Client: The target is a DUF721 domain-containing protein from a Lentimicrobiaceae bacterium: MNEDGYTLAELINEFYRRHNRESSLDEMKIIESWKSVVGGFIAAHTLDLRITKGILYVKVDADSLRNELMYSKSILLRNINRTTGTNILKDIVLI

The starting design is an 88-residue minibinder: SGEQKKLFDELEKIKQDALSKVKDEKHRRDIRIFMDVVRREVKLFLREKLADPKYKREDVLKDAQEMVDGGKDLINIYVAGARKAEAQ

In silico complex, binder last:
Amino acid sequence: MNEDGYTLAELINEFYRRHNRESSLDEMKIIESWKSVVGGFIAAHTLDLRITKGILYVKVDADSLRNELMYSKSILLRNINRTTGTNILKDIVLI
Amino acid sequence: SGEQKKLFDELEKIKQDALSKVKDEKHRRDIRIFMDVVRREVKLFLREKLADPKYKREDVLKDAQEMVDGGKDLINIYVAGARKAEAQ
């Protein structure tokens, strides 16, 4: 399909493919999954999320929350990968 | 920087030009969504590559311009299809 026009989804996919930004699309999926993976409370206390070189950097507003997330890293990685269907994330670092 | 500002000003012009050519709310919403995707990706690309000393600034800005040009080409194809549908 696409003889006479593009859907929005087709435009987006073609833009990412044409400019070799497919890993950036995966990163966006990971960041957008955060709330569903950790729940509303932790999401509300998350100050920043960034991915660099396969590492998700998470900044939270309380030391106790940082410690809880640190002990849960392996479970969080598995849940993010399963939820997003991506495999680019190597580690989570709490900052 | 003025060079980065120029890129984002150009994206805004492309968006407004595309919006000026279509009437239907669903087409206008699609244009806004797609142009937001392009703007976001250009911003992320510049942030990532300008922070890395292995990449020359002029090459990074050239590649960002190619992304802007690619976004323009794609939205123009979309607009042409949308205008055909609206004329029906």

How does it sit?

Consultant: Its second and third helices lie against a mostly helical site. Binder Phe34 covers target Leu11, Ile12 and Phe15, while binder Glu41 and Glu48 form salt bridges with target Arg21. All structures and outcomes here are computed, with nothing made or measured.

Client: What happens with the binder mutations V38F and G81H? Val38 packs against target Phe15; Gly81 grazes target Asp4.

Consultant: They are predicted to destabilize the complex severely, leaving no reliable pose. Phenylalanine may crowd Phe15, though either mutation could be responsible.

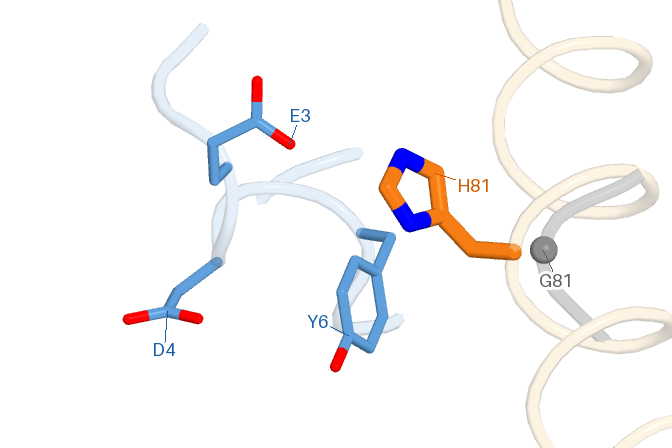
G81H near target Glu3, Asp4 and Tyr6, with the old side chain gray, the new orange and target residues blue. Each close-up shows one of several predicted models, with close polar atoms joined by dashes; the text follows the consensus of the predictions, so the two can differ.

Client: And F45V with G71A? Phe45 rests on target Arg21; Gly71 hardly reaches target Phe15.

Consultant: This candidate outperforms the start in silico and becomes the current lead. Val45 still meets Arg21, and Ala71 packs against Phe15, its methyl perhaps filling a gap. Binder Arg40 also gains a salt bridge to target Glu32, while binder Met67 leaves Arg21. Neither mutation can take sole credit.

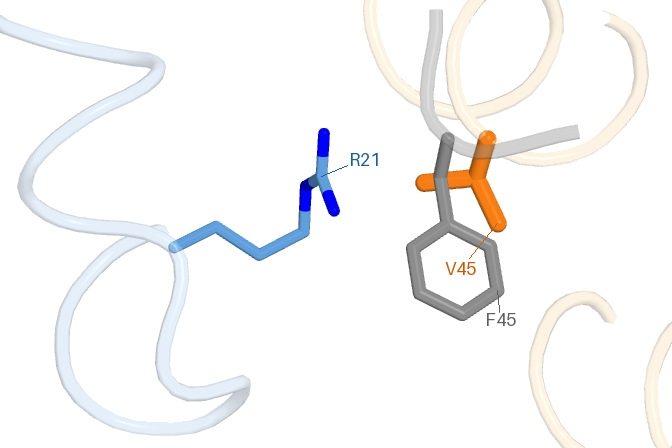
F45V beside target Arg21.

Client: What about D30S, E41N, V45T and L74I? On the target, Asp30 touches Leu8, Val45 touches Arg21, and Leu74 touches Tyr6, Glu14, Phe15 and Arg18. Glu41 packs on Phe15 and Tyr16, hydrogen-bonds to Tyr16 and Ser24, and pairs with Arg21.

Consultant: Together they are predicted to impair binding heavily. No dependable pose emerges. One suspect is Asn41, shorter than glutamate and unable to form a salt bridge.

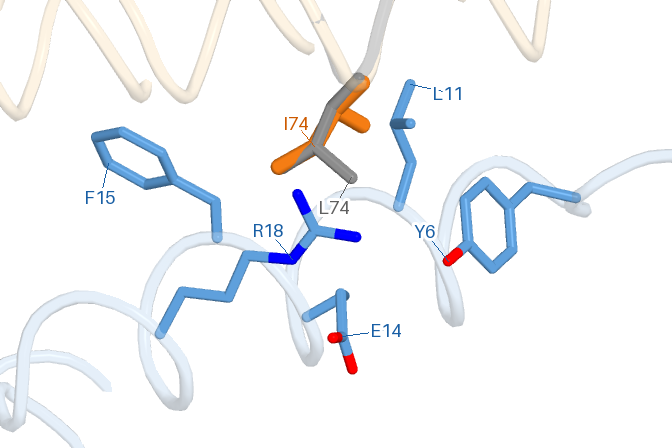
L74I laid onto the earlier design's pose, among target Tyr6, Leu11, Glu14, Phe15 and Arg18.

Client: How do I33M and G70Y fare? Ile33 contacts target Leu8; Gly70 brushes target His19.

Consultant: The pair underperforms in silico. Met33 keeps Leu8, and Tyr70 hydrogen-bonds to target Glu14 and packs against Glu14, Arg18 and His19. However, binder Leu74 loses target Tyr6 and Arg18, so the ring may gain contacts at its neighbor's expense.

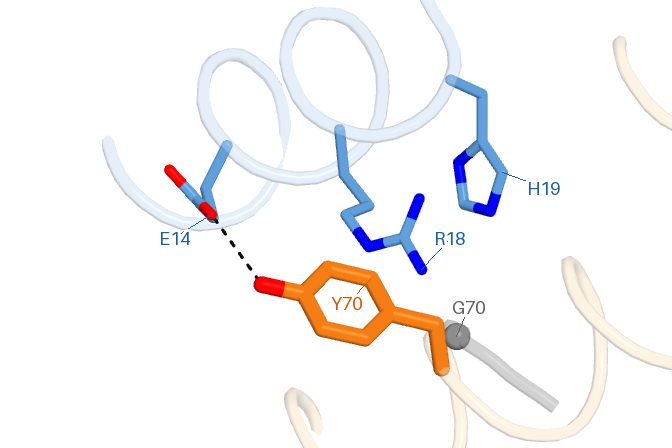
G70Y with target Glu14, Arg18 and His19.

Client: Consider V38N, E48G, L74Y and I77E. On the target, Val38 meets Phe15, Glu48 pairs with Arg21, Leu74 spans Tyr6, Glu14, Phe15 and Arg18, and Ile77 touches Tyr6.

Consultant: These are predicted to destabilize the complex greatly, and its arrangement becomes uncertain. Removing a salt bridge while putting polar groups against aromatic rings plausibly contributes.

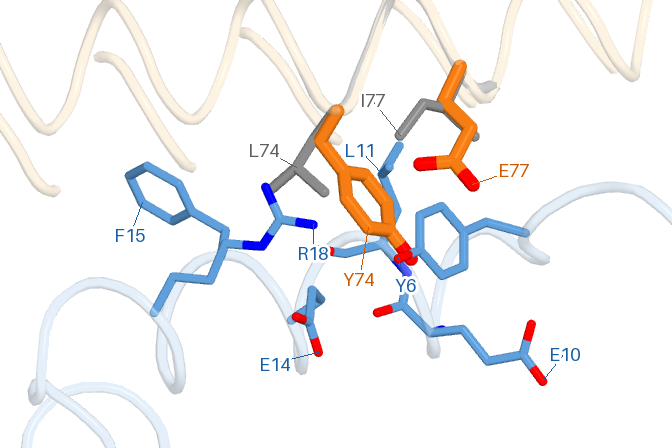
L74Y and I77E laid onto the earlier design's pose, near target Tyr6, Glu14, Phe15 and Arg18.

Client: And K26V with E41Q? Lys26 has no steady target contact; Glu41 has its network with target Phe15, Tyr16, Arg21 and Ser24.

Consultant: The candidate underperforms by a wide margin in silico. Val26 makes no lasting contact either. Gln41 still packs on Phe15 and Tyr16 but loses the hydrogen bonds and salt bridge. Since glutamine is about glutamate's size, the charged carboxylate is probably what matters.

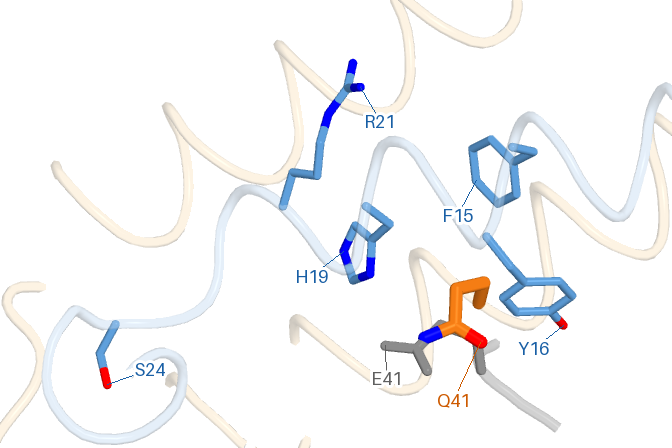
E41Q among target Phe15, Tyr16, Arg21 and Ser24.

Client: What of I33F and F34D? Ile33 lies against target Leu8, and Phe34 against target Leu11, Ile12 and Phe15.

Consultant: They are predicted to impair binding sharply, with no trustworthy pose. Burying aspartate in that hydrophobic patch is likely costly, although Phe33 may contribute.

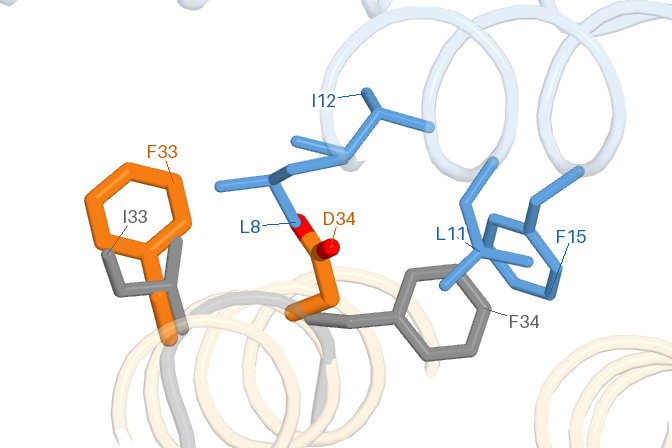
F34D and I33F laid onto the earlier design's pose, facing target Leu8, Leu11, Ile12 and Phe15.

Client: Take K26Q, D30Y, F34S and L74I. Lys26 holds no steady contact. On the target, Asp30 meets Leu8, Phe34 covers Leu11, Ile12 and Phe15, and Leu74 spans Tyr6, Glu14, Phe15 and Arg18.

Consultant: In silico, this set underperforms badly and finds no convincing placement. Small, polar serine would leave Phe34's patch uncovered, but the other mutations cloud the cause.

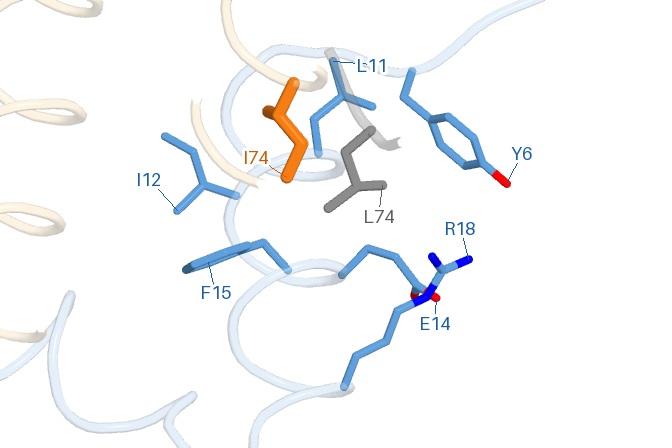
L74I near target Tyr6, Glu14, Phe15 and Arg18.

Client: How about D30H and K84R? Asp30 touches target Leu8; Lys84 has no regular partner on the target.

Consultant: Predicted binding is essentially unchanged, so the current lead stays. His30 retains Leu8, and Arg84 hydrogen-bonds to the backbone of target Glu3. That bond, near the chain's end, may be too exposed to matter.

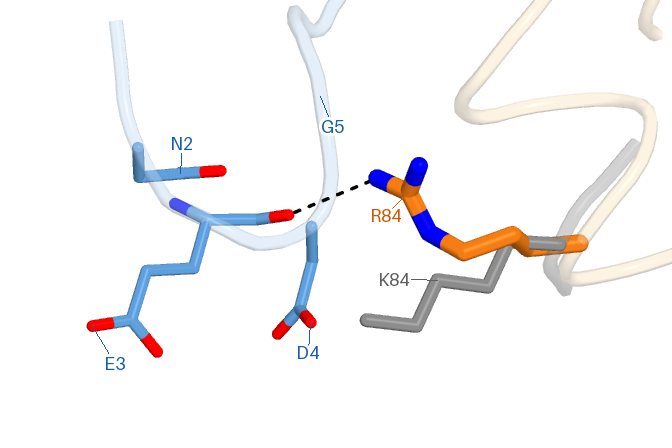
K84R near target Asn2, Glu3, Asp4 and Gly5.

Client: And D30F with Y78E? Asp30 contacts target Leu8; Tyr78 contacts target Tyr6 and Leu11.

Consultant: This pair draws level with the current lead in silico and isn't kept. Phe30 reaches target Thr7, Leu8 and Leu11, but Glu78 only skims Tyr6, which binder Leu74 also loses. Gains and losses may cancel.

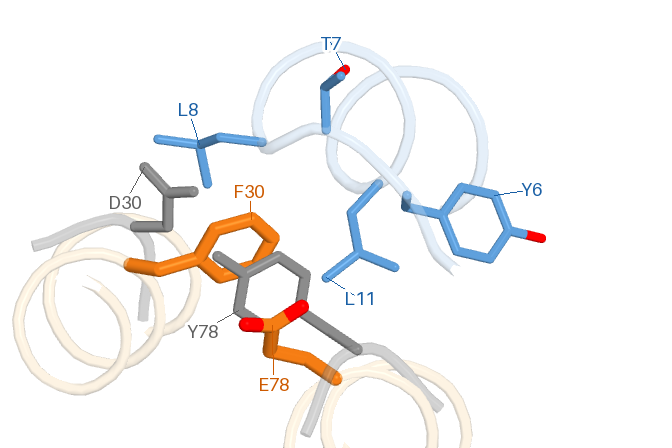
D30F and Y78E with target Tyr6, Thr7, Leu8 and Leu11.

Client: What about R29K, V37L, G70S and D73E? Arg29 and Asp73 lack steady target contacts. Val37 packs on target Ile12, Tyr16 and Met28, and Gly70 grazes target His19.

Consultant: They are predicted to improve binding, and all carry forward in the current lead. On the target, Ser70 hydrogen-bonds to Arg18 and His19 and packs against His19, while Glu73 forms a salt bridge with Arg18. Leu37 keeps Ile12 and Met28 but leaves Tyr16; Lys29 stays unengaged. Serine's compact hydroxyl and glutamate's longer reach plausibly suit this polar edge, though neither is isolated.

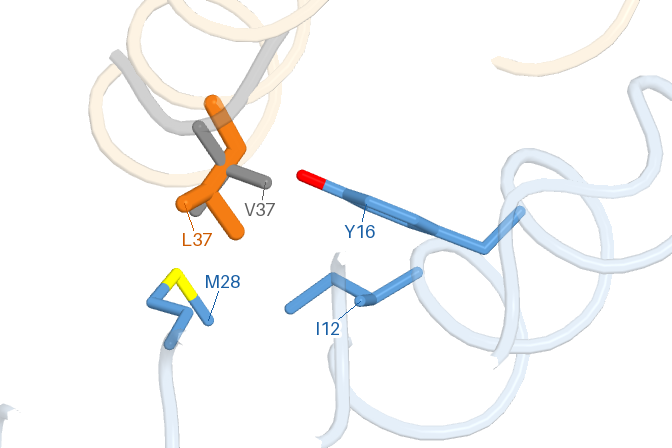
V37L near target Ile12, Tyr16 and Met28.

Client: Consider L37I, R40Y, E66A and G81R. On the target, Leu37 contacts Ile12 and Met28, Arg40 contacts Met28, Glu66 brushes His19, and Gly81 brushes Asp4.

Consultant: The combination is predicted to destabilize the complex strongly. Ile37 adds target Tyr16, Ala66 still skims His19, and Arg81 touches target Gly5 and hydrogen-bonds to target Tyr6's backbone. But Tyr40 has no steady contact, and binder Ala71 loses target Phe15. Those losses may outweigh the gains.

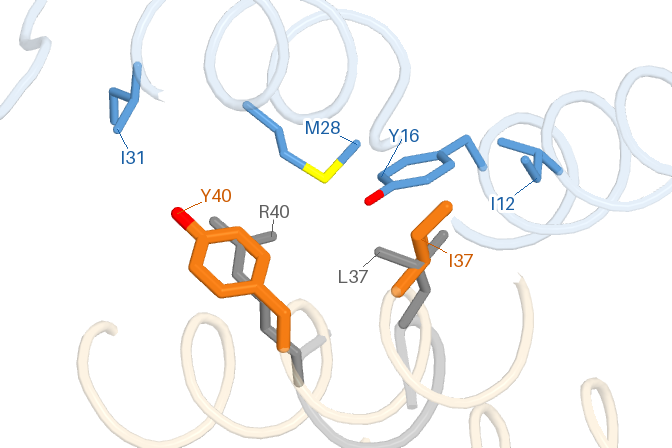
L37I and R40Y near target Ile12, Tyr16, Met28 and Ile31.

Client: And E66D with A85E? Glu66 hardly touches target His19; Ala85 has no lasting target contact.

Consultant: Predicted stability is about the same, and neither is kept. Both positions remain peripheral, which probably explains it.

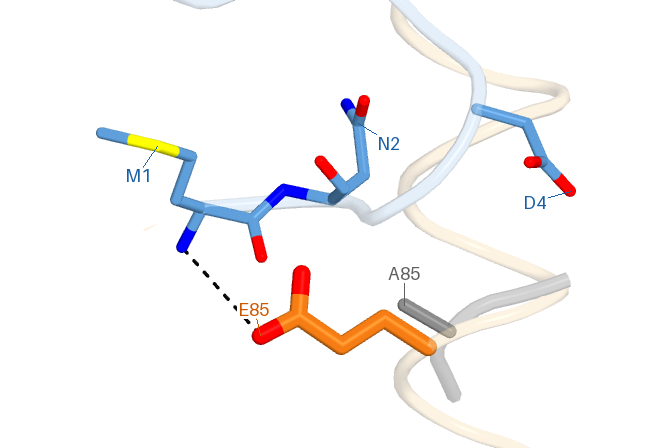
A85E near target Met1, Asn2 and Asp4.

Client: What if E66D accompanies V45R? Glu66 grazes target His19, and Val45 packs against target Arg21.

Consultant: That is predicted to impair binding greatly. Asp66 still grazes His19, Arg45 hydrogen-bonds to His19's backbone, and the pose shifts. Binder Leu37 trades target Met28 for Phe15 and Tyr16; binder Arg40 loses Met28, and binder Glu41 stops packing on Arg21. E66D seemed harmless before, so the likely cause is Arg45's positive charge beside Arg21.

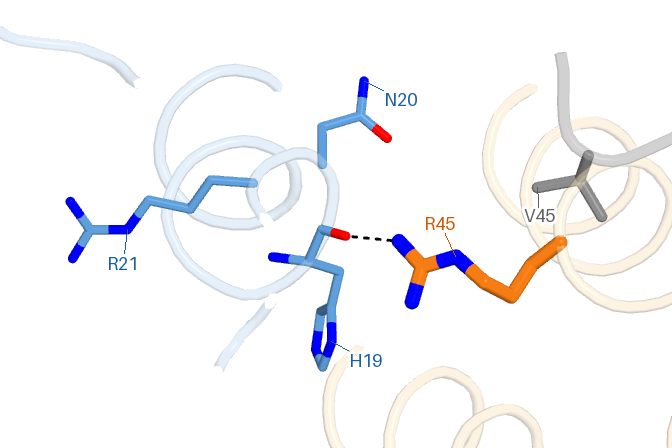
V45R near target His19, Asn20 and Arg21.

Client: How do D30E, V45F, E48Y and E73R fare? On the target, Asp30 touches Leu8, Val45 touches Arg21, Glu48 pairs with Arg21, and Glu73 pairs with Arg18.

Consultant: They underperform drastically in silico, yielding no credible pose. The start accommodated Phe45, so suspicion falls more on removing the acids that face target arginines.

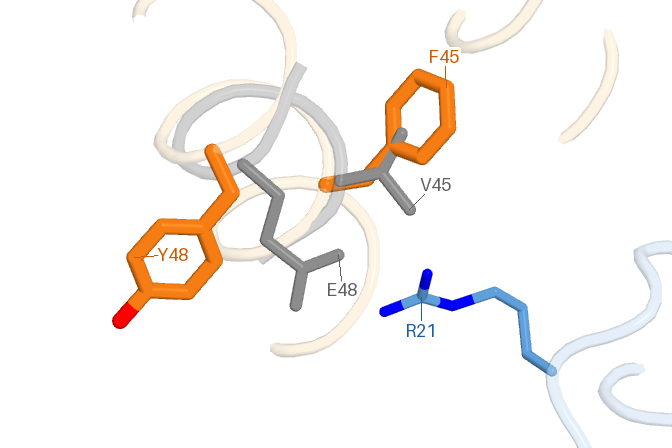
E48Y and V45F laid onto the earlier design's pose, beside target Arg21.

Client: And D30L, V38T, E41A and A85N? On the target, Asp30 meets Leu8, Val38 meets Phe15, and Glu41 engages Phe15, Tyr16, Arg21 and Ser24. Ala85 has no steady partner.

Consultant: These are predicted to destabilize the complex severely, leaving the pose unresolved. Alanine cannot supply Glu41's polar bonds, and threonine puts a hydroxyl near Phe15; either could matter.

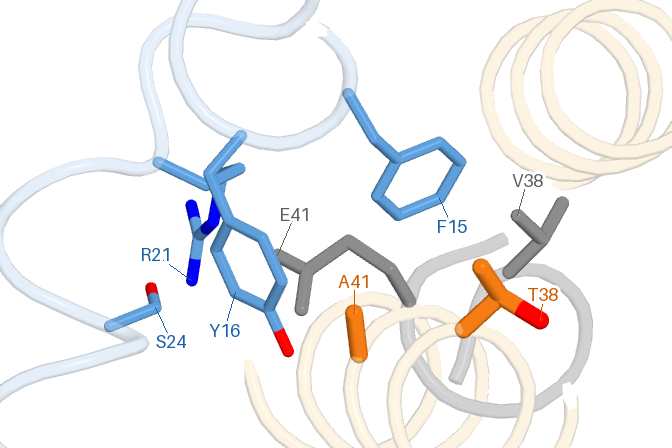
E41A and V38T with target Phe15, Tyr16, Arg21 and Ser24.

Client: Which design is best overall?

Consultant: The one carrying R29K, V37L, F45V, G70S, G71A and D73E, which far outperforms the start in silico and has a confidently predicted interface: SGEQKKLFDELEKIKQDALSKVKDEKHRKDIRIFMDLVRREVKLVLREKLADPKYKREDVLKDAQEMVDSAKELINIYVAGARKAEAQ

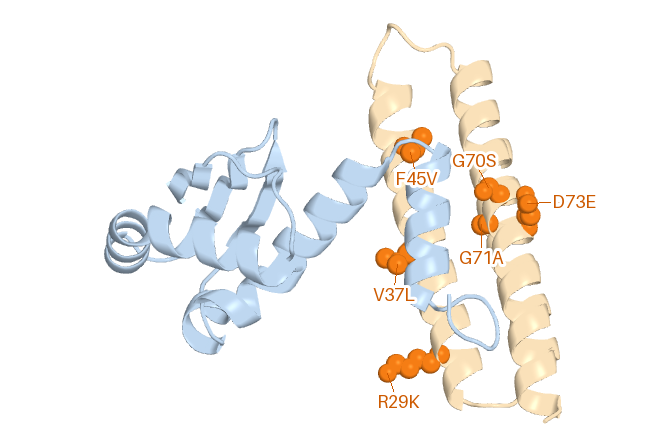
The final complex, with the target pale blue, the binder pale orange and side chains differing from the start as orange spheres.

Client: So what does this target want from a binder?

Consultant: The predictions favor hydrophobic cover for target Leu8, Leu11, Ile12, Phe15 and Met28, supplied by binder Ile33, Phe34, Leu37, Val38, Ala71 and Leu74. Around that, they favor acids facing the target's arginines: binder Glu41 above all, with Glu48, for Arg21, and Glu73 for Arg18. Small Ser70 suits target His19, and compact, uncharged Val45 suits Arg21. Binder positions 30, 66, 84 and 85 appear more forgiving.

Most mutations came in groups, so individual blame is tentative. Still, the predictions argue against neutralizing binder Glu41, placing polar residues at 34 or 38, adding bulk at 70, or putting positive charge opposite the target's arginines.